Side-chain substitutions in a minibinder against a Shewanella YqcC family protein

The starting design was an 83-residue helical minibinder directed at a YqcC family protein from Shewanella.

Target: MPFLATEKLLLALEVELKALGMWSTTAPDEAALTSQVPFACDSMAFEAWLQFILLPKMRLLIEAQMPLPSSIATAPMAEHVWGEAPTYRNLITLLRALDELLTKQAR

Starting design: SEFEGLSEEEIEELQEKLKEELQRLFEELVELRKRGASKEEMERVVREMERIMKELEELGDNDNFLWFFSQLLKFFVRKYILQ

A model of the two together, with the target as the first chain:
């Protein structure tokens, strides 16, 4: 299992999300309770899904030395969400690298 | 069940095949959304994915793929189909 390589990519993803101003210090449920924006509690942004669903679970598996999943096609989703905008190019590149890494480890 | 009598190696090969099909269907689903396909067309693909996910669950999910994939699919459905 490529735990170290995966851990490095997850850290790079976190750093990039923070650099883009997309990293939240408040969990989605908690943010919804304190927010005046009507749709915040009903629709999770993809970057919040990365922060609160993907990253924590992957890190838990690495810490427990459990099997990491085959690629789940996260990069195609990212390409849909952010398209070809130069601002998000590095983030998409990191997700492609993660998908590729997880695909290779399935062998 | 329909999986009775398969060797461990045969089960692993089937698991891999089902995961690859789910990945392909999710890419198709994303492409349908990009093209502005109807809710009904996207729902047909989601139902096929859910059928395959149930088969994978019955075979066993030996590397946590199903948990992550189900979370990604739920996200997509909530954001782009139910909204």
């Amino acid at each position: 299992m490529p735990f170290l390589a995966t851990e490095k990519l997850l850290l790079a993803l976190e750093v990039e999300l923070k650099a883009l101003g997309m990293w939240s210090t408040t969990a989605p449920d908690e943010a919804a309770l304190t927010s005046q924006v009507p749709f915040a509690c009903d629709s999770m942004a993809f970057e919040a899904w990365l922060q609160f669903i993907l990253l924590p679970k992957m890190r838990l598996l690495i810490e427990a030395q459990m099997p990491l999943p085959s690629s789940i096609a996260t990069a195609p989703m990212a390409e849909h969400v952010w398209g070809e905008a130069p601002t998000y190019r590095n983030l998409i590149t990191l997700l492609r690298a993660l998908d590729e890494l997880l695909t290779k480890q399935a062998r | 069940s329909e999986f009775e009598g398969l060797s461990e190696e045969e089960i692993e090969e089937l698991q891999e095949k089902l995961k690859e099909e789910l990945q392909r269907l999710f890419e198709e689903l994303v492409e349908l959304r990009k093209r502005g396909a109807s809710k009904e067309e996207m729902e047909r693909v989601v139902r096929e994915m859910e059928r395959i996910m149930k088969e994978l669950e019955e075979l066993g999910d030996n590397d946590n793929f199903l948990w992550f994939f189900s979370q990604l699919l739920k996200f997509f459905v909530r954001k782009y189909i139910l909204q």

All structures and binding outcomes here were computed, not measured.

The binder laid helix 3 across a largely hydrophobic target surface that included Trp49, Leu54, Met58, Ile72 and Met77. The loop preceding that helix met the target's Pro67 to Ser70 stretch, while binder helix 1 lay against target Pro76, Met77 and His80.

Variant 1. Relative to the starting design, E27I was predicted to bind better. Position 27, in helix 1, rested on target Pro76 both before and after. A branched hydrocarbon probably suited the nonpolar proline ring better than a carboxylate, which is costly to shield from water. E27I was carried forward.

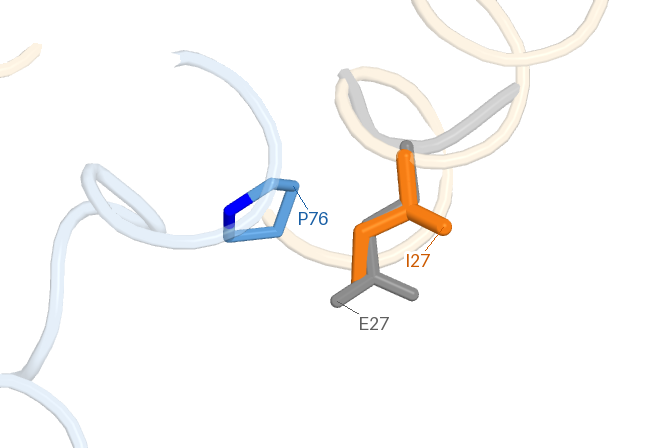
E27I beside target Pro76, with the old side chain gray, the new one orange and target residues blue. Dashes in these pictures mark polar contacts in a single prediction; only those that persist from model to model count as bonds in the text.

Variant 2. In predicted binding, D63L+F68Q+F75Y fell far short of the best design so far. Loop residue Asp63 had hydrogen-bonded to target Ser70. In helix 3, Phe68 had nestled among target Leu54, Met58, Leu61 and Ile72, and Phe75 against target Phe46, Trp49 and Met77. No reliable placement emerged for the variant. Losing a hydrogen bond and putting polar groups into hydrophobic sites could each have contributed.

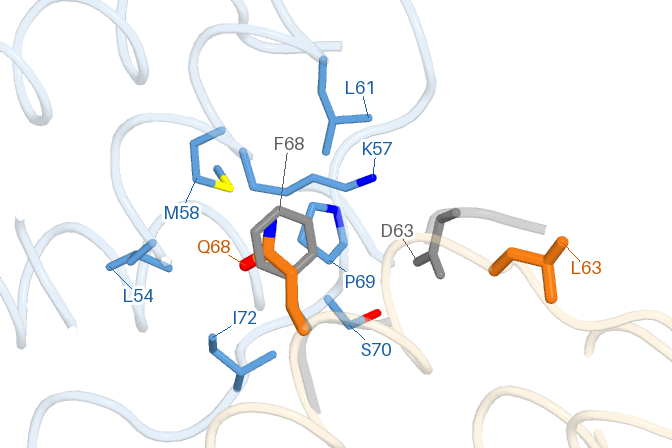
F68Q and D63L with target Leu54, Met58, Leu61, Pro69, Ser70 and Ile72.

Variant 3. The F26E+I27L+L72W substitutions were computed to be about neutral for affinity. In helix 1, Glu26 gave up the phenylalanine's contact with target Met77, while Leu27 stayed on target Pro76. In helix 3, Trp72 met target Trp49 and Met77 as leucine had, although neighboring binder residues lost some packing. The changes were either individually mild or offset one another, and none was kept.

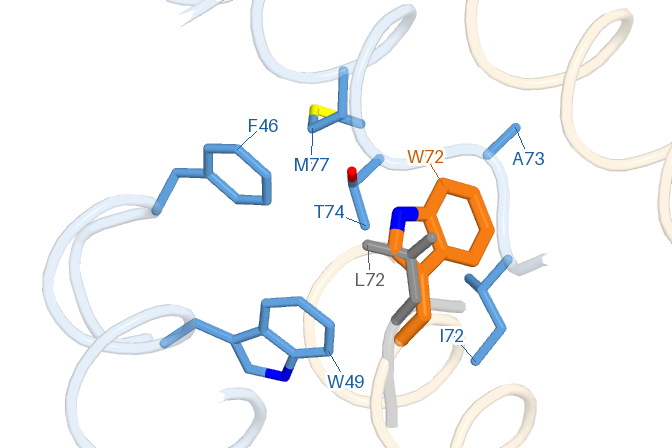
L72W among target Phe46, Trp49, Ile72 and Met77.

Variant 4. I27L+R78Y+L82Q was expected to lower affinity. Leu27 again lay on target Pro76. Tyr78, in helix 3, reached target Cys41, whereas the arginine had no persistent partner in the best design so far. Position 82, in the tail, made no stable contact in either form. These contacts did not explain the decline.

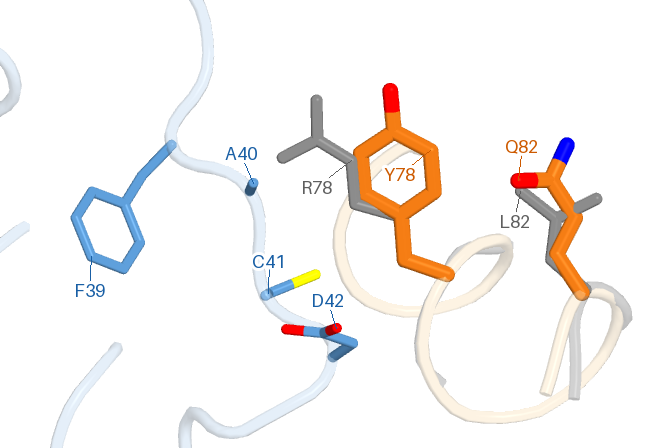
R78Y and L82Q with target Phe39, Ala40, Cys41 and Asp42.

Variant 5. Compared with the best design so far, F69W+Q71G+K79F was predicted to bind far worse. All three lay in helix 3. Trp69 exchanged packing on target Ile72 for contact with Ala73 and a hydrogen bond to the Ser71 backbone. Gly71 lost most of the glutamine's contact with target Trp49 and Ile53, while Phe79 reached target Phe39. The binder shifted, and its Asp63 lost the target's Ser70 backbone. The new contacts apparently could not compensate, and glycine may also have weakened the helix.

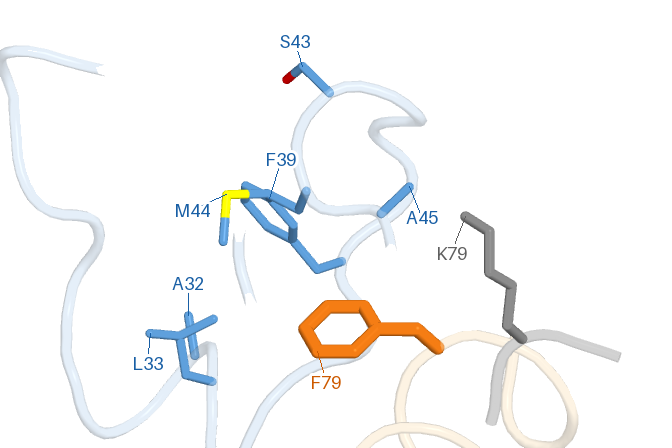
K79F with target Phe39, Ser43, Met44 and Ala45.

Variant 6. The modelled binding of K19R+F69Q+Q71F was far below that of the best design so far. Lys19, in helix 1, had only grazed target Ser70, but Phe69 had covered target Ile72, and Gln71 had lain on target Trp49 and Ile53. The variant could not be placed with confidence. Both large losses involving positions 69 and 71 suggested that this pair mattered, although neither was changed alone.

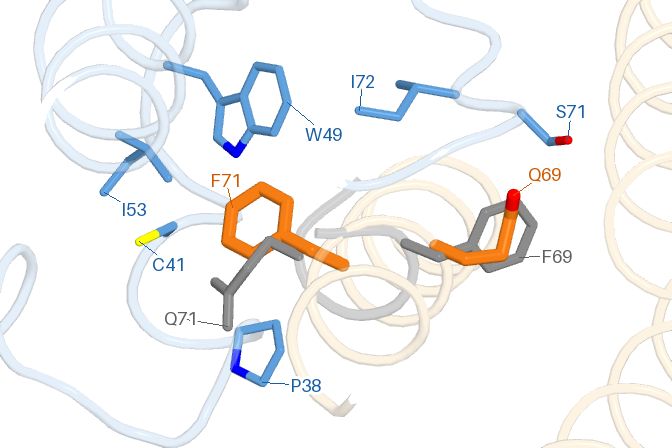
Q71F and F69Q with target Trp49, Ile53, Ser71 and Ile72.

Variant 7. The F75W substitution was predicted to leave affinity about unchanged. The indole kept contact with target Phe46, Trp49 and Met77 and added a hydrogen bond to the target's Met44 backbone. Packing on target Ala45 disappeared, as did that of binder Leu72 on target Met77. Gains and losses may have balanced, and the substitution was not adopted at this stage.

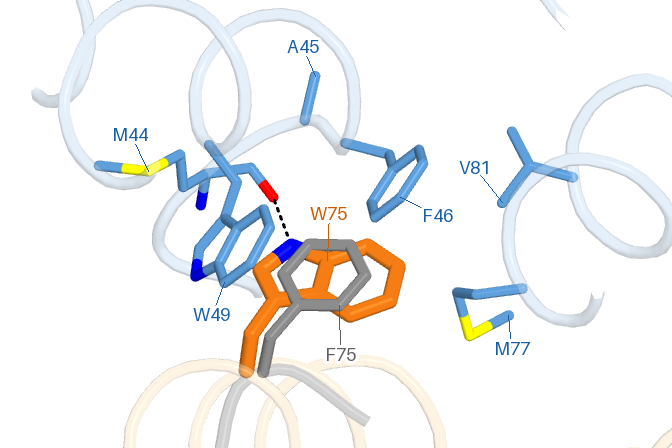
F75W among target Met44, Phe46, Trp49 and Met77.

Variant 8. F68K was expected to reduce affinity sharply. Phe68 had filled a pocket formed by target Leu54, Lys57, Met58, Leu61, Pro69 and Ile72, and with lysine no dependable binding mode was found. The likely cause was replacing a broad nonpolar ring with a charge in oily surroundings, close to the target's own Lys57.

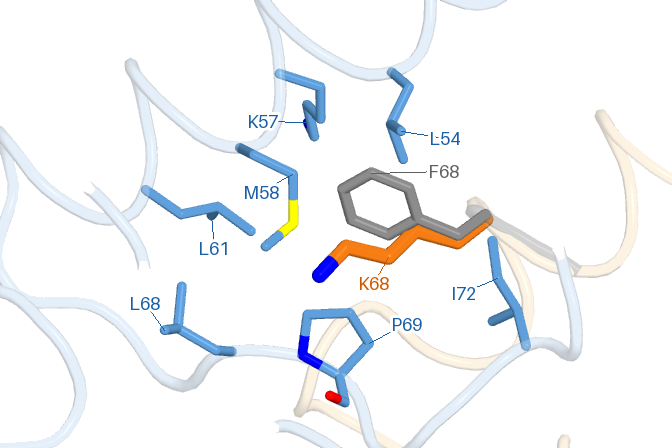
F68K, laid onto the earlier design's pose, with target Leu54, Lys57, Met58, Leu61 and Ile72.

Variant 9. Relative to the best design so far, R33S+K74M+F75W was computed to bind better. Ser33, in helix 1, hydrogen-bonded to target His80, against which arginine had only packed. Position 74, in helix 3, had no lasting target contact before or after. Trp75 again bonded to the target's Met44 backbone and now also reached Val81. Since F75W alone had been neutral, the gain presumably needed at least one of its companions. All three were carried forward.

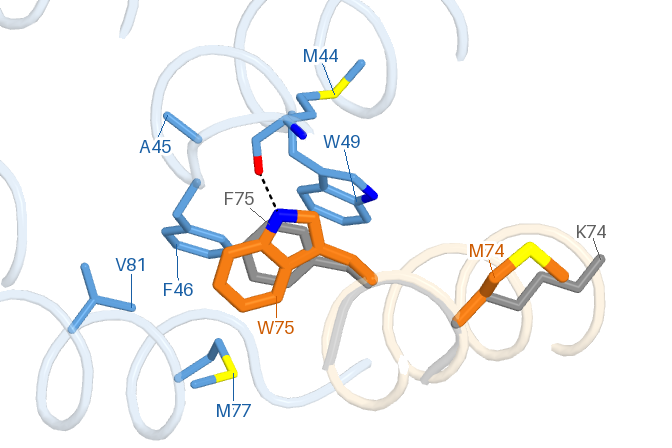
F75W and K74M with target Met44, Phe46, Trp49, Met77 and Val81.

Variant 10. In predicted binding, K19R+D63E+L82I trailed the best design so far by a wide margin. Positions 19 and 82 remained at or beyond the interface edge. Glu63, however, lost the aspartate's packing on target Pro69 and its hydrogen bonds to the Ser70 side chain and backbone. Nearby binder residues gained contacts, but Phe68 left target Leu61. Glutamate preserved the charge, so its extra length was a plausible, though not isolated, cause.

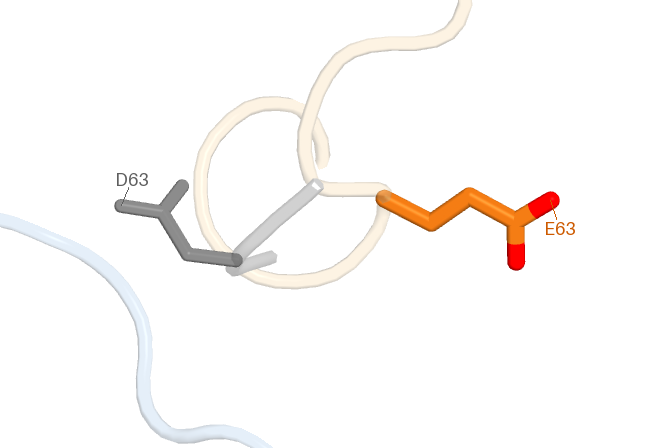
D63E, with the old binder laid onto the new pose and no target residue near enough to draw.

Variant 11. The E16F+Q23H+L82W substitutions reduced predicted affinity. In helix 1, Phe16 found no steady partner where glutamate had brushed the target, and His23 traded the glutamine's hydrogen bond to the target's Ser71 backbone for packing on Ala73. Trp82 reached target Gln36, but binder Phe69 and Tyr80 lost contact with target Ile72 and Met77, respectively. The peripheral gains seemingly did not repay these losses.

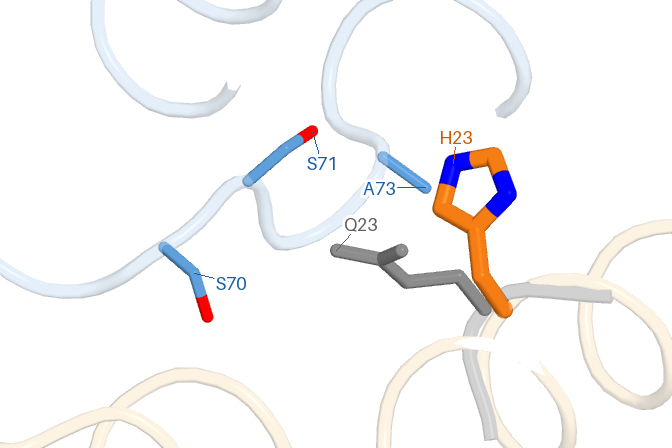
Q23H with target Ser70, Ser71 and Ala73.

Variant 12. D63V was expected to lower affinity greatly. Valine has no side-chain hydrogen-bond acceptor, and it retained none of the aspartate's contacts with target Pro69 and Ser70. This single substitution showed the weight of position 63. With the earlier leucine and glutamate variants, it suggested that the site needed both polarity and a short reach.

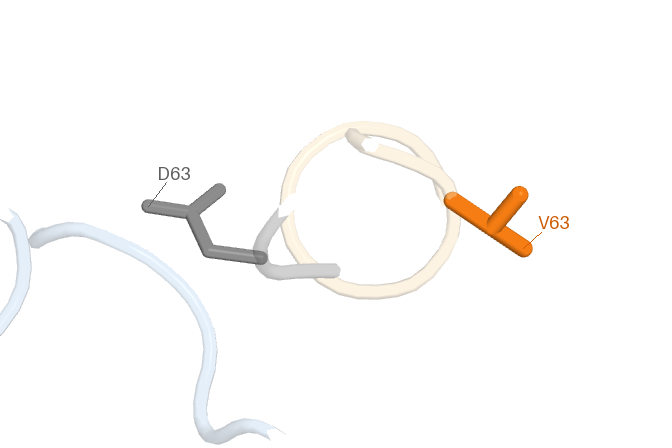
D63V, with the old binder laid onto the new pose and no target residue near enough to draw.

Variant 13. Compared with the best design so far, V30L was predicted to bind better. Val30, in helix 1, had touched only target His80, whereas the longer leucine also reached Pro76 and Met77. Binder Ser33, Lys34 and Tyr80 lost some packing, but fuller coverage of this nonpolar patch apparently outweighed that. Leucine also generally favors helices more than valine does. V30L was carried forward.

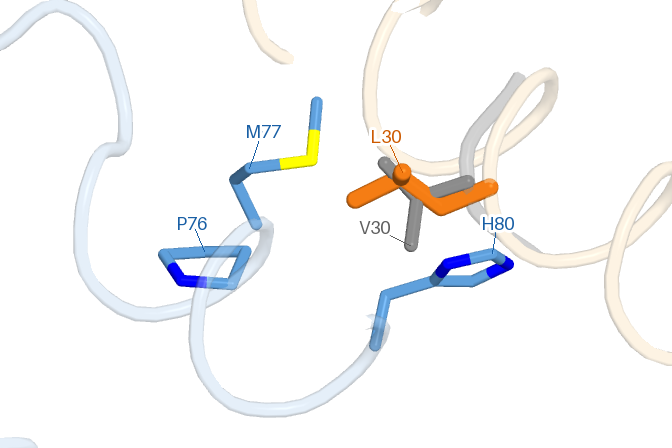
V30L with target Pro76, Met77 and His80.

Variant 14. In modelled binding, F76L underperformed the best design so far. This helix 3 position still touched target Met77, but binder Phe69 and Leu72 lost contact with target Ile72, and Asp63 lost its hydrogen bond to the target's Ser70 backbone. The larger ring may have helped seat the whole helix.

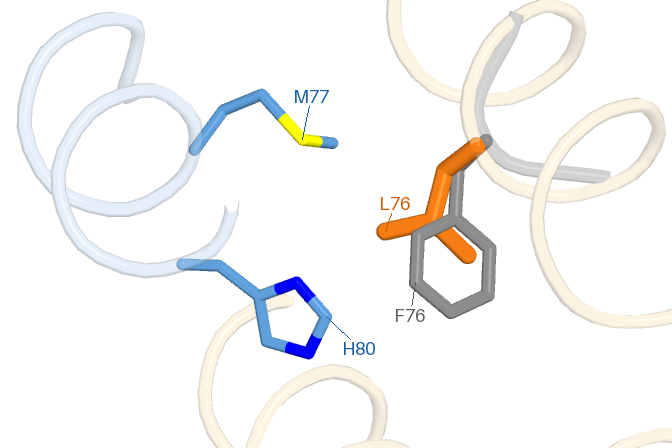
F76L with target Met77 and His80.

Variant 15. The F26S substitution was computed to be roughly neutral for affinity. Phe26 had lain on target Ala73 and Met77, while serine only skimmed Ala73, and binder Trp75 gained packing on target Met44. As F26E had hinted, this ring seemed to contribute little despite its contacts. Phe26 was retained.

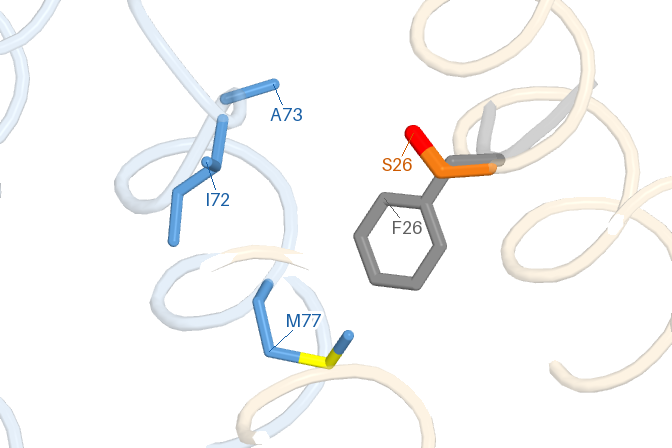
F26S with target Ile72, Ala73 and Met77.

Variant 16. R78N was expected to leave affinity essentially intact. Arg78 had only brushed target Ala40, Cys41 and Asp42, and asparagine made similarly light contact with Pro38, while binder Leu72 lost target Ile72. The starting design's salt bridge to target Asp42 had not persisted, so there was probably little to lose. Arg78 was retained.

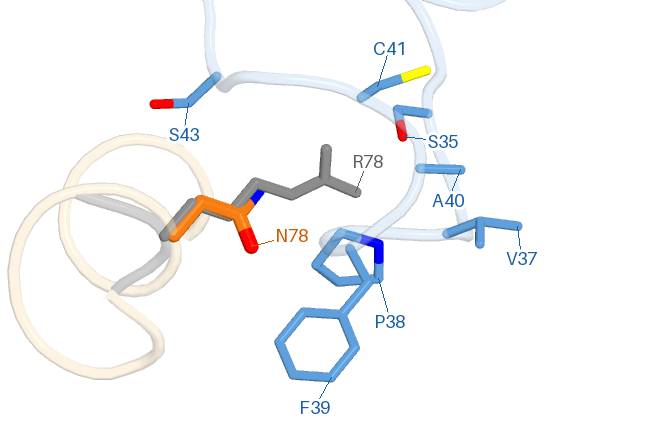
R78N with target Pro38, Phe39, Ala40 and Cys41.

The best design overall was variant 13, carrying E27I+V30L+R33S+K74M+F75W. Its interface was modelled with confidence, and it was predicted to bind far better than the starting design.

Final design: SEFEGLSEEEIEELQEKLKEELQRLFIELLELSKRGASKEEMERVVREMERIMKELEELGDNDNFLWFFSQLLMWFVRKYILQ

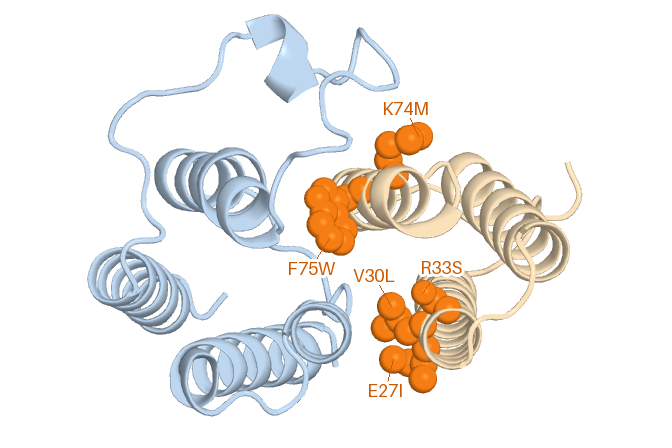
The final complex, with the target pale blue, the binder pale orange and side chains that differ from the start as orange spheres.

Against this target, the predictions favored a hydrophobic helix secured by a short polar contact. The clearest requirements were binder Phe68 in the pocket around target Leu54, Met58 and Leu61, and binder Asp63 at target Ser70. Phenylalanine was preferred to leucine at binder position 76, and either phenylalanine or tryptophan served at 75, against target Phe46 and Trp49. On helix 1, the aliphatic Ile27 and Leu30 were favored over glutamate and valine for covering the target's Pro76 to His80 patch. Support for binder Gln23, Ser33, Phe69 and Gln71 came only from combined substitutions, while positions 26 and 78 tolerated smaller polar residues. The predictions argued against placing a charge in the pocket at binder position 68, lengthening Asp63 or making it nonpolar, and trading central contacts for new ones at the rim.